A binder for this heavy-metal-associated domain-containing protein from Bacillota has to cover a chemically mixed surface. Greasy side chains and exposed backbone groups sit in loops beside strands rich in serine, threonine and asparagine, so burying the nonpolar parts risks taking polar groups out of water without giving them new partners.

Target sequence: MTKVYLLKGLDCPNCSAKIEKEVGELDGVTSSTVNLMNQTLTVQAGTSVATSLLDTVTTIVHSHEPDVEVS

Starting binder, a three-helix minibinder of 77 residues: SEEEEEEIIEEQLKQNKEQAKKLKKYDPELLKAMLEKSLEKIKKIAEENDDDEELKLQAKIDERGYDIFKKVIEEDS

A model of the two together, with the target as the first chain:
């Protein structure tokens, strides 16, 4: 399963690298890619993870950038 | 249709150009490395999901957006 999240307001290279790494380390996630140009996070994961993924991604993003909106 | 696809791409590239201008304050070599890594990953995901037309479109947008980014950071005036 592939999900693309919008990280509205993300403009920090160091923060985006940390988010990408931490999301990629989640159990059931096989790929994590942040594109800072269009402020997207693309996640490839197992379908059993999908129901909790948004909450977990939001928590990770806010730990680095509390003002970034995740959708 | 191809015309609708091109309109989506063009609108997205305009937004990418504006974001690239905002990112000029950071190290351009760091940004290039990050964007190249992201481009490689999205291309691989699109290849692995050959029947997903939206991922193919995203890969095209990301590739063309990277070309625009390189031009924007080279316009140092």
């Amino acid at each position: 399963m592939t999900k693309v999240y919008l990280l509205k307001g993300l403009d920090c290279p160091n923060c985006s690298a940390k988010i990408e790494k931490e999301v990629g380390e989640l159990d059931g996630v096989t790929s994590s890619t942040v594109n800072l140009m269009n402020q997207t996070l693309t996640v490839q994961a197992g379908t059993s993870v999908a129901t909790s993924l948004l909450d977990t991604v939001t928590t990770i993003v806010h730990s680095h950038e509390p003002d970034v909106e995740v959708s | 249709s191809e015309e609708e696809e091109e309109e989506i791409i063009e609108e997205q590239l305009k937004q990418n150009k504006e974001q690239a201008k905002k990112l000029k304050k950071y190290d351009p070599e760091l940004l290039k490395a990050m964007l190249e890594k992201s481009l490689e990953k999205i291309k691989k995901i699109a290849e692995e999901n050959d029947d997903d037309e939206e991922l193919k479109l995203q890969a095209k947008i990301d590739e063309r957006g990277y070309d625009i980014f390189k031009k924007v950071i080279e316009e140092d005036s």

All structures and binding effects described here were predicted by a model, and none is an experimental finding. Each design added substitutions to the best binder so far, called the reference, and was compared with it.

Design 1 combined N16M in helix 1 with M34F, I42H and I45Y in helix 2, and predicted affinity was lower. Binder Phe34 kept the contact with target Pro13 and extended to Ser16 and Ala17, while binder Met16 touched the same residues as the asparagine had. Positions 42 and 45, however, shifted from target Thr42 and Gln44 to Thr33 and Ser31, and binder Leu55 left target Thr2. The bulkier rings may have fitted poorly against the strands.

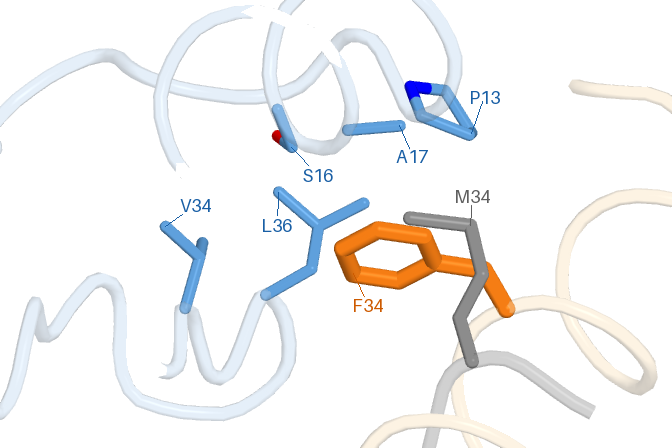
M34F near target Pro13, Ser16 and Ala17, with the old side chain gray, the new one orange and target residues blue. The close-ups each come from a single predicted structure, whose polar contacts are dashed; some don't hold up in repeat predictions, and the text doesn't count them.

Design 2 carried Q19L, S38D, E48S and D62K, for a predicted loss. Binder Gln19, in helix 1, had hydrogen-bonded to the backbone of target Leu10 and Leu36, which a leucine side chain cannot do. Binder Asp38 traded a backbone bond to target Val34 for a bond to Asn35. In helix 3, binder Lys62 bonded to target Thr40 in place of Asn35 and Asn38. Any of these polar changes could have contributed.

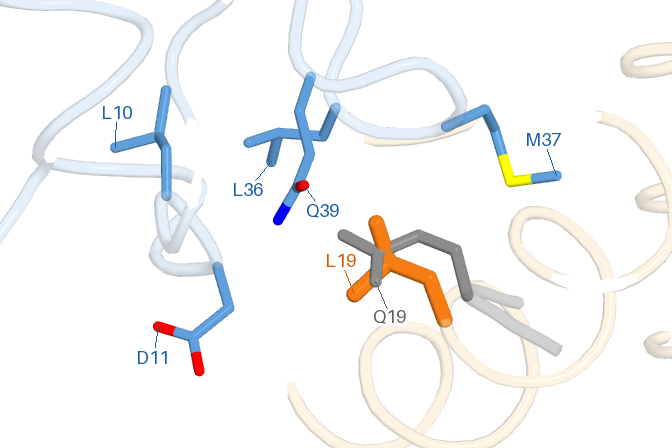
Q19L beside target Leu10, Leu36, Met37 and Gln39.

With Q19D, L23I, L30Y and Q58S, design 3 showed a large predicted loss. The model could not place the binder reliably, so there were no new contacts to read. Aspartate is shorter than glutamine and cannot donate hydrogen bonds when charged, which may have mattered at binder position 19.

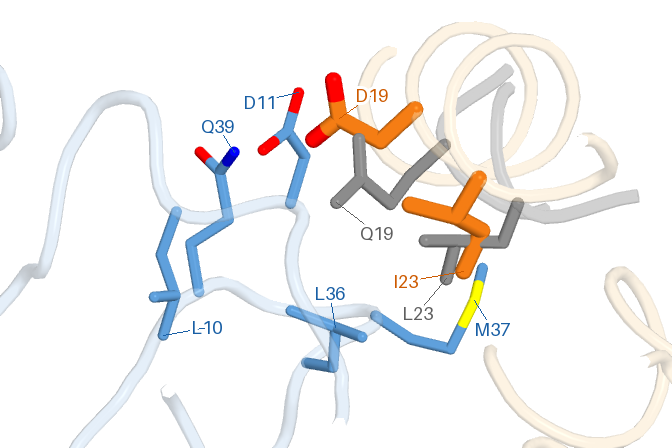
Q19D and L23I with target Leu10, Asp11, Leu36 and Met37.

Design 4 made Q19L, L23Y, M34S and Q58L, and predicted affinity fell. Binder Leu19 again lacked the backbone bonds, although Tyr23, one turn along helix 1, formed its own to target Leu10. Binder Ser34 gave up the methionine's contact with target Pro13, and Leu58 reached target Val4. The new contacts apparently did not make up for the missing ones.

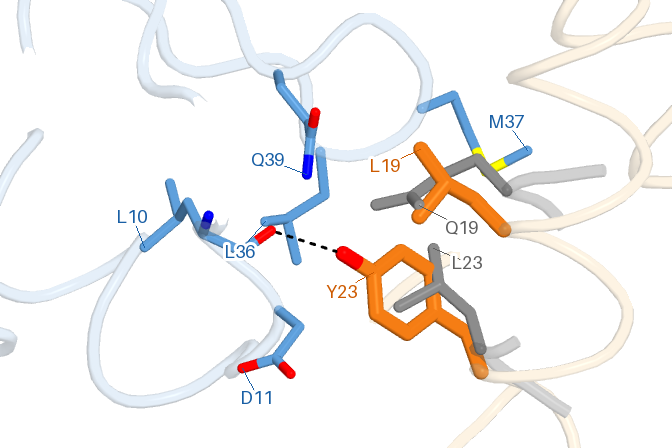
Q19L and L23Y with target Leu10, Asp11, Leu36 and Met37.

L23Q, L31W, K37L and I45V, in design 5, left predicted affinity about the same. Binder Gln23 only grazed target Asp11, where leucine had rested against Asp11 and Leu36, but the broad ring of binder Trp31 in helix 2 covered both along with Pro13. Binder Gln19 lost its backbone bonds while Asn16 gained bonds to target Met37 and Gln39. These exchanges may have cancelled out, and the starting binder remained the reference.

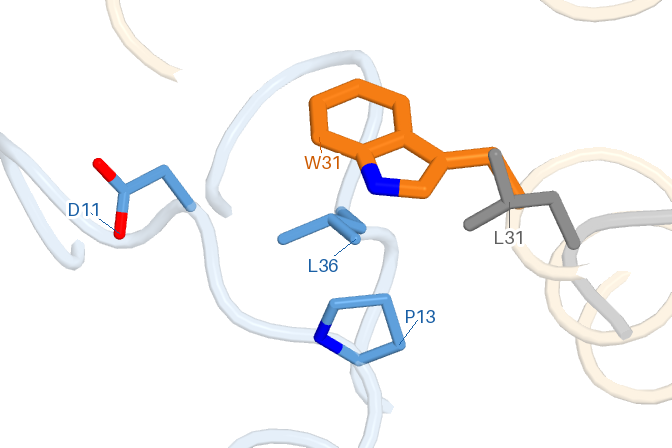
L31W beside target Asp11, Pro13 and Leu36.

Design 6 brought together Q19N, Y26V, K37P and G65M, giving a large predicted loss. No trustworthy bound structure emerged. Asparagine shortened the reach of binder position 19, valine removed the loop tyrosine that had bonded to the backbone of target Asp11, and proline could have distorted helix 2. Their effects could not be separated.

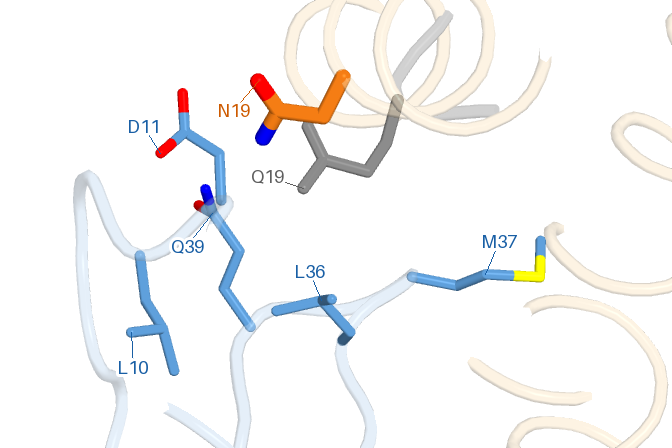
Q19N with target Leu10, Leu36, Met37 and Gln39.

Design 7 introduced Q19R, L35M, I45A and E48H, with no appreciable predicted change. Binder Arg19 replaced the glutamine's bonds with new ones to the backbone of target Met37 and to Gln39, suggesting that another long hydrogen-bond donor could serve here. Binder Met35 stayed against target Met37, Ala45 largely withdrew from Gln44, and Lys41 gained a salt bridge with target Glu20.

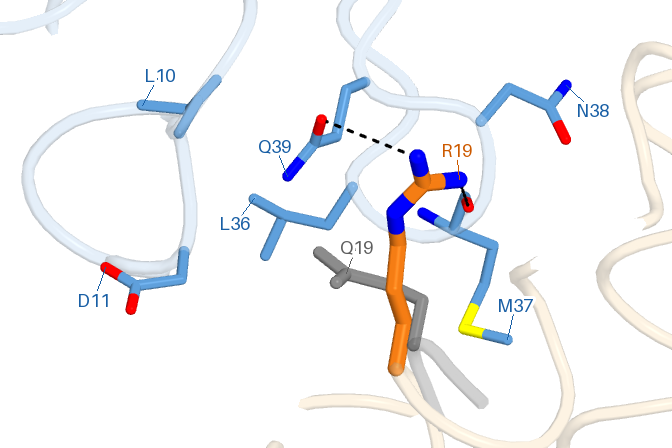
Q19R with target Leu36, Met37, Asn38 and Gln39.

For design 8, with A20V, L31F, K41T and E48M, predicted affinity was lower. Binder Val20 and Thr41 kept their contacts with target Met37 and Thr33, respectively, but Phe31 moved from target Pro13 to Leu36 and Met37. Binder Met34 also left Pro13, and Ser38 lost its bond to the backbone of target Val34. The larger side chains may have unsettled helix 2.

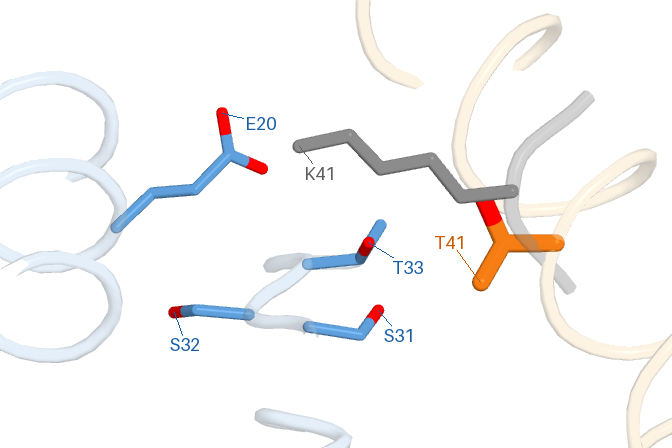
K41T near target Glu20, Ser32 and Thr33.

Design 9 contained L35F, I45V, N49V and G65Y, and predicted affinity was essentially unchanged. Binder Phe35 and Val45 preserved the contacts with target Met37 and Gln44. In helix 3, where glycine had offered almost nothing, binder Tyr65 lay against target Met37 and Asn38 and bonded to the Met37 backbone. This may have been offset as binder Asp62 released target Asn35 and Leu31 left Pro13.

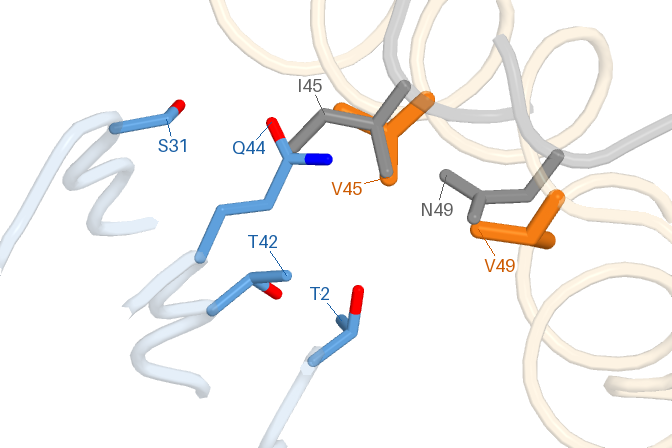
I45V and N49V near target Thr2, Ser31, Thr42 and Gln44.

Design 10 made the single substitution S38H, in the middle of helix 2, for a predicted gain. The serine had bonded to the backbone of target Val34 and touched Asn35. Histidine bonded to target Thr33 and lay across Thr33, Val34 and Asn35, plausibly because a polar ring suited this polar strand. Binder Lys41 also formed a salt bridge with target Glu20, although Gln19 lost its bond to target Leu10. This design became the reference.

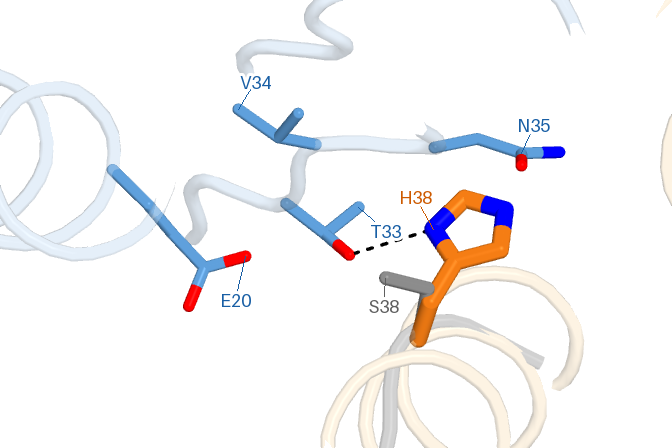
S38H with target Glu20, Thr33, Val34 and Asn35.

N16I alone, in design 11, made no real difference to predicted affinity. Binder Ile16 kept the contact with target Met37 and added Asn38, and Gln19 recovered its bond to target Leu10, but Ala20 left target Met37. A nonpolar side chain seemed to be tolerated at this spot in helix 1, and the reference stayed as it was.

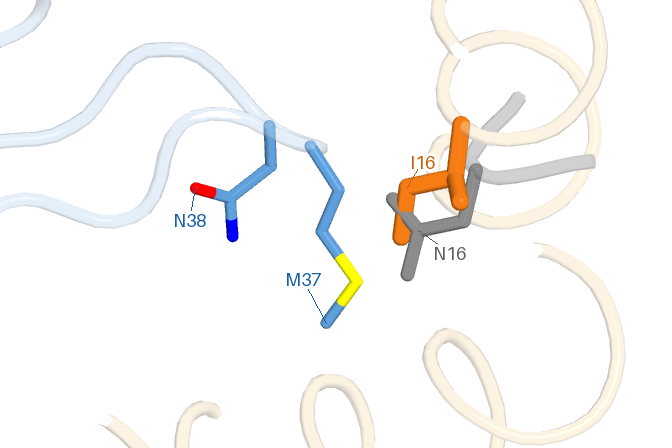
N16I beside target Met37 and Asn38.

Design 12 joined N16I to L35A, K41R and L57F, and predicted affinity was higher. Binder Arg41 reproduced the lysine's salt bridge with target Glu20, its bond to the Ser32 backbone and its contact with Thr33. Binder Ala35 still touched target Met37, Phe57 made no lasting contact, and Gln19 bonded to target Gln39 as well as Leu10 and Leu36. Since N16I had been neutral alone, the gain presumably involved the other substitutions. All four were carried into the new reference.

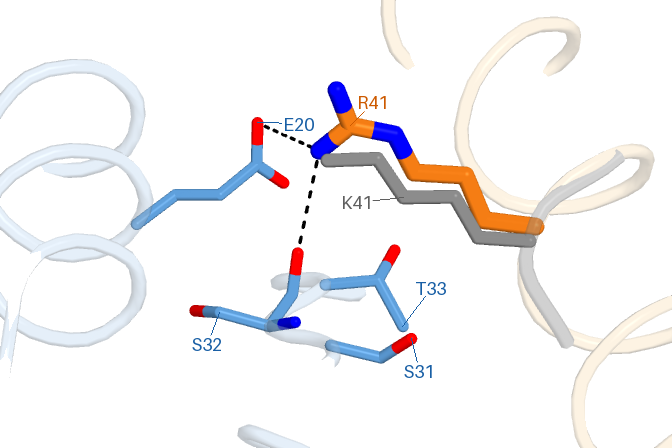
K41R with target Glu20, Ser32 and Thr33.

Design 13 changed only H38N, and the predicted loss was large. Binder His38 had bonded to target Thr33 and Asn35, whereas asparagine merely touched them and bonded to the Val34 backbone. Binder Ala35 also came away from target Met37. The amide may have been poorly matched to this strand, but the contacts did not explain the size of the effect.

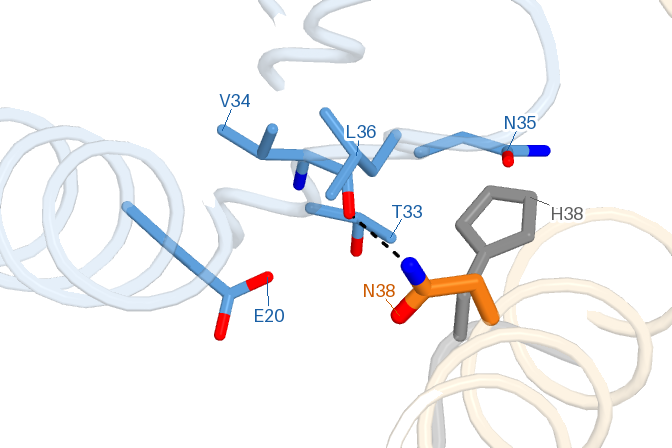
H38N with target Thr33, Val34, Asn35 and Leu36.

Q19V, L31R, I42L and F69N made up design 14, whose predicted affinity was far lower. The position of the binder was too uncertain to assign contacts. Valine could not supply the side-chain hydrogen bonds of binder Gln19, and Asn69 removed a helix 3 ring that had rested on target Met37. Either was a plausible cause, as was the new charge at binder position 31.

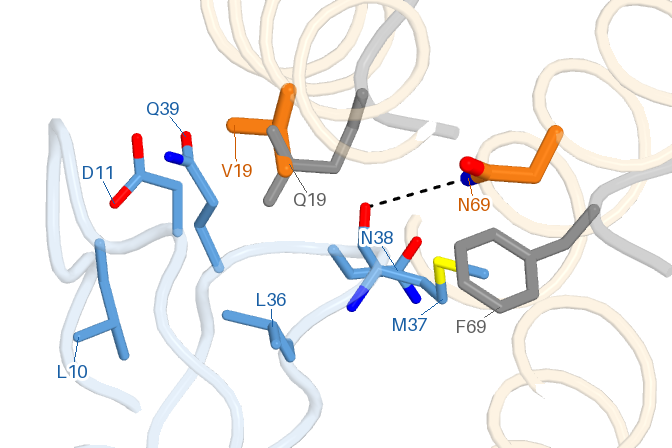
Q19V and F69N with target Leu10, Leu36, Met37 and Gln39.

In design 15, I45M, D62L, I73L and D76P produced a large predicted loss. Binder Leu62 touched target Met37 and Asn38 but could not keep the aspartate's hydrogen bond to Asn35. Binder Met45 moved from target Ser31 to Thr42 and Gln44, and bonds from binder His38 to target Thr33 and from binder Glu48 to target Gln44 disappeared. Positions 73 and 76 lay off the interface, so weakened polar pairing was one possible explanation.

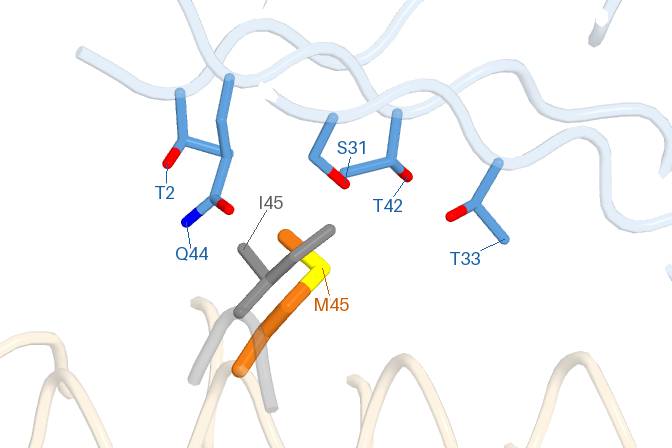
I45M near target Ser31, Thr42 and Gln44.

Design 16 combined E3S, H38A, Y66F and V72I, and predicted affinity rose. Binder Ala38 gave up the histidine's hydrogen bonds and simply touched target Asn35, which binder Ile42 now also reached. Binder Phe66, in helix 3, stayed against target Met37 without the tyrosine hydroxyl, while Ser3 and Ile72 had no persistent target contact. The contacts did not explain the gain, but they suggested that hydrogen bonding from position 38 was dispensable. This design became the reference.

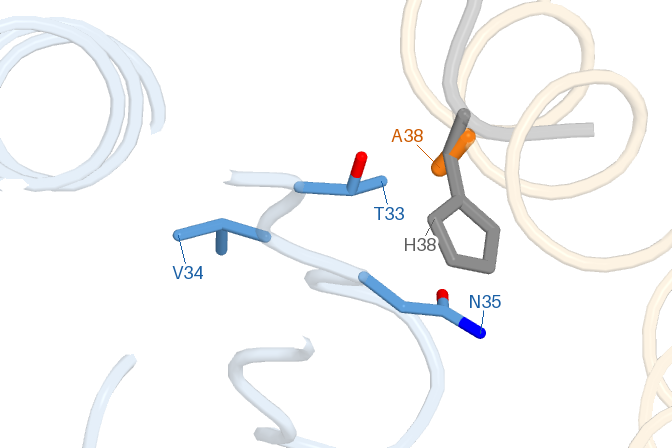
H38A beside target Thr33, Val34 and Asn35.

Design 17 tested A59L in helix 3, and predicted affinity held about level. Neither side chain engaged the target steadily. Binder Asp62 picked up target Met37, while Ile42 and Leu55 left target Asn35 and Thr2. The substitution was not kept.

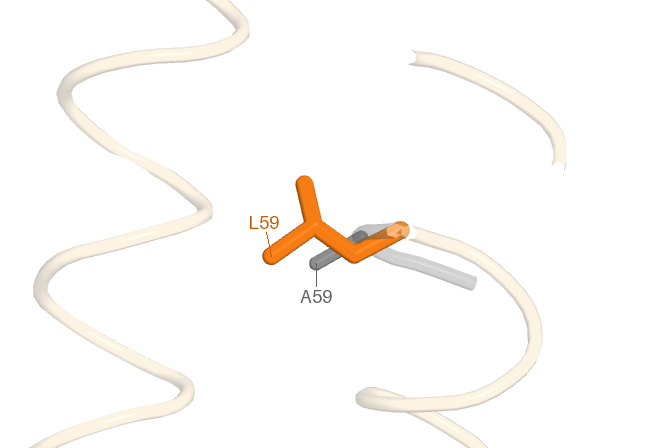
A59L, with no target residue close enough to be drawn.

With I16M, L23K, A35M and N49P, design 18 had much lower predicted affinity. Binder Lys23 kept the leucine's contacts and formed a salt bridge with target Asp11, as did binder Lys25. However, binder Gln19 lost its backbone bonds to target Leu10 and Leu36 and its contact with Met37, and binder Met16 no longer reached target Asn38. Helix 1 may have shifted, with the new charge pairs failing to compensate.

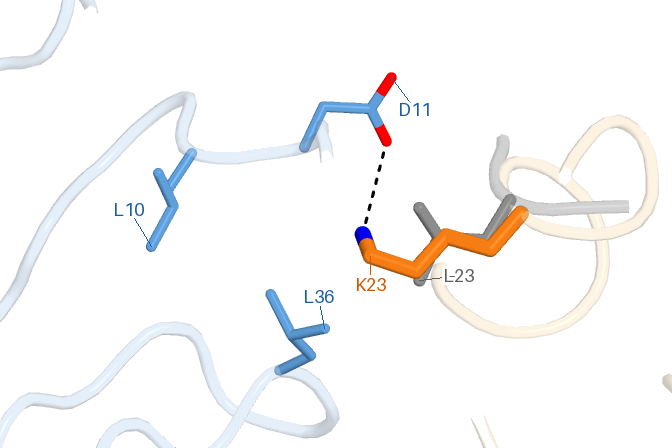
L23K with target Leu10, Asp11 and Leu36.

Design 16 was the best overall, with a confidently modelled interface and a large predicted gain over the start. It carried E3S, N16I, L35A, S38A, K41R, L57F, Y66F and V72I.

Final binder: SESEEEEIIEEQLKQIKEQAKKLKKYDPELLKAMAEKALERIKKIAEENDDDEELKFQAKIDERGFDIFKKIIEEDS

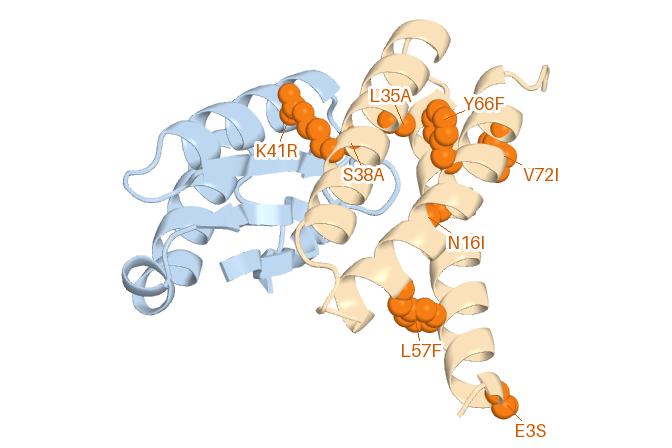
The final complex, with the target pale blue, the binder pale orange and side chains that differ from the start as orange spheres.

The predictions favored nonpolar cover around target Met37, supplied by binder Ile16, Ala35, Phe66 and Phe69. Nonpolar contact continued with binder Leu23 at target Leu36, Tyr26 and Met34 at target Pro13, and Ile42, Ile45 and Leu55 along the target's strands.

They also favored a long hydrogen-bond donor at binder position 19, where glutamine reached the backbone of target Leu10 and Leu36. Arginine was tolerated, while every design with leucine, valine, aspartate or asparagine there showed a predicted loss, always alongside other substitutions. Lysine or arginine at binder position 41 paired with target Glu20, and binder Asp62 bonded to target Asn35 or Asn38; both designs that replaced it had lower predicted affinity.

At binder position 38, the predictions favored histidine or, together with its accompanying substitutions, alanine. Asparagine there was the clearest thing to avoid, because it produced a large predicted loss on its own. Added bulk or a new salt bridge was not reliably favored when the surrounding contacts were given up.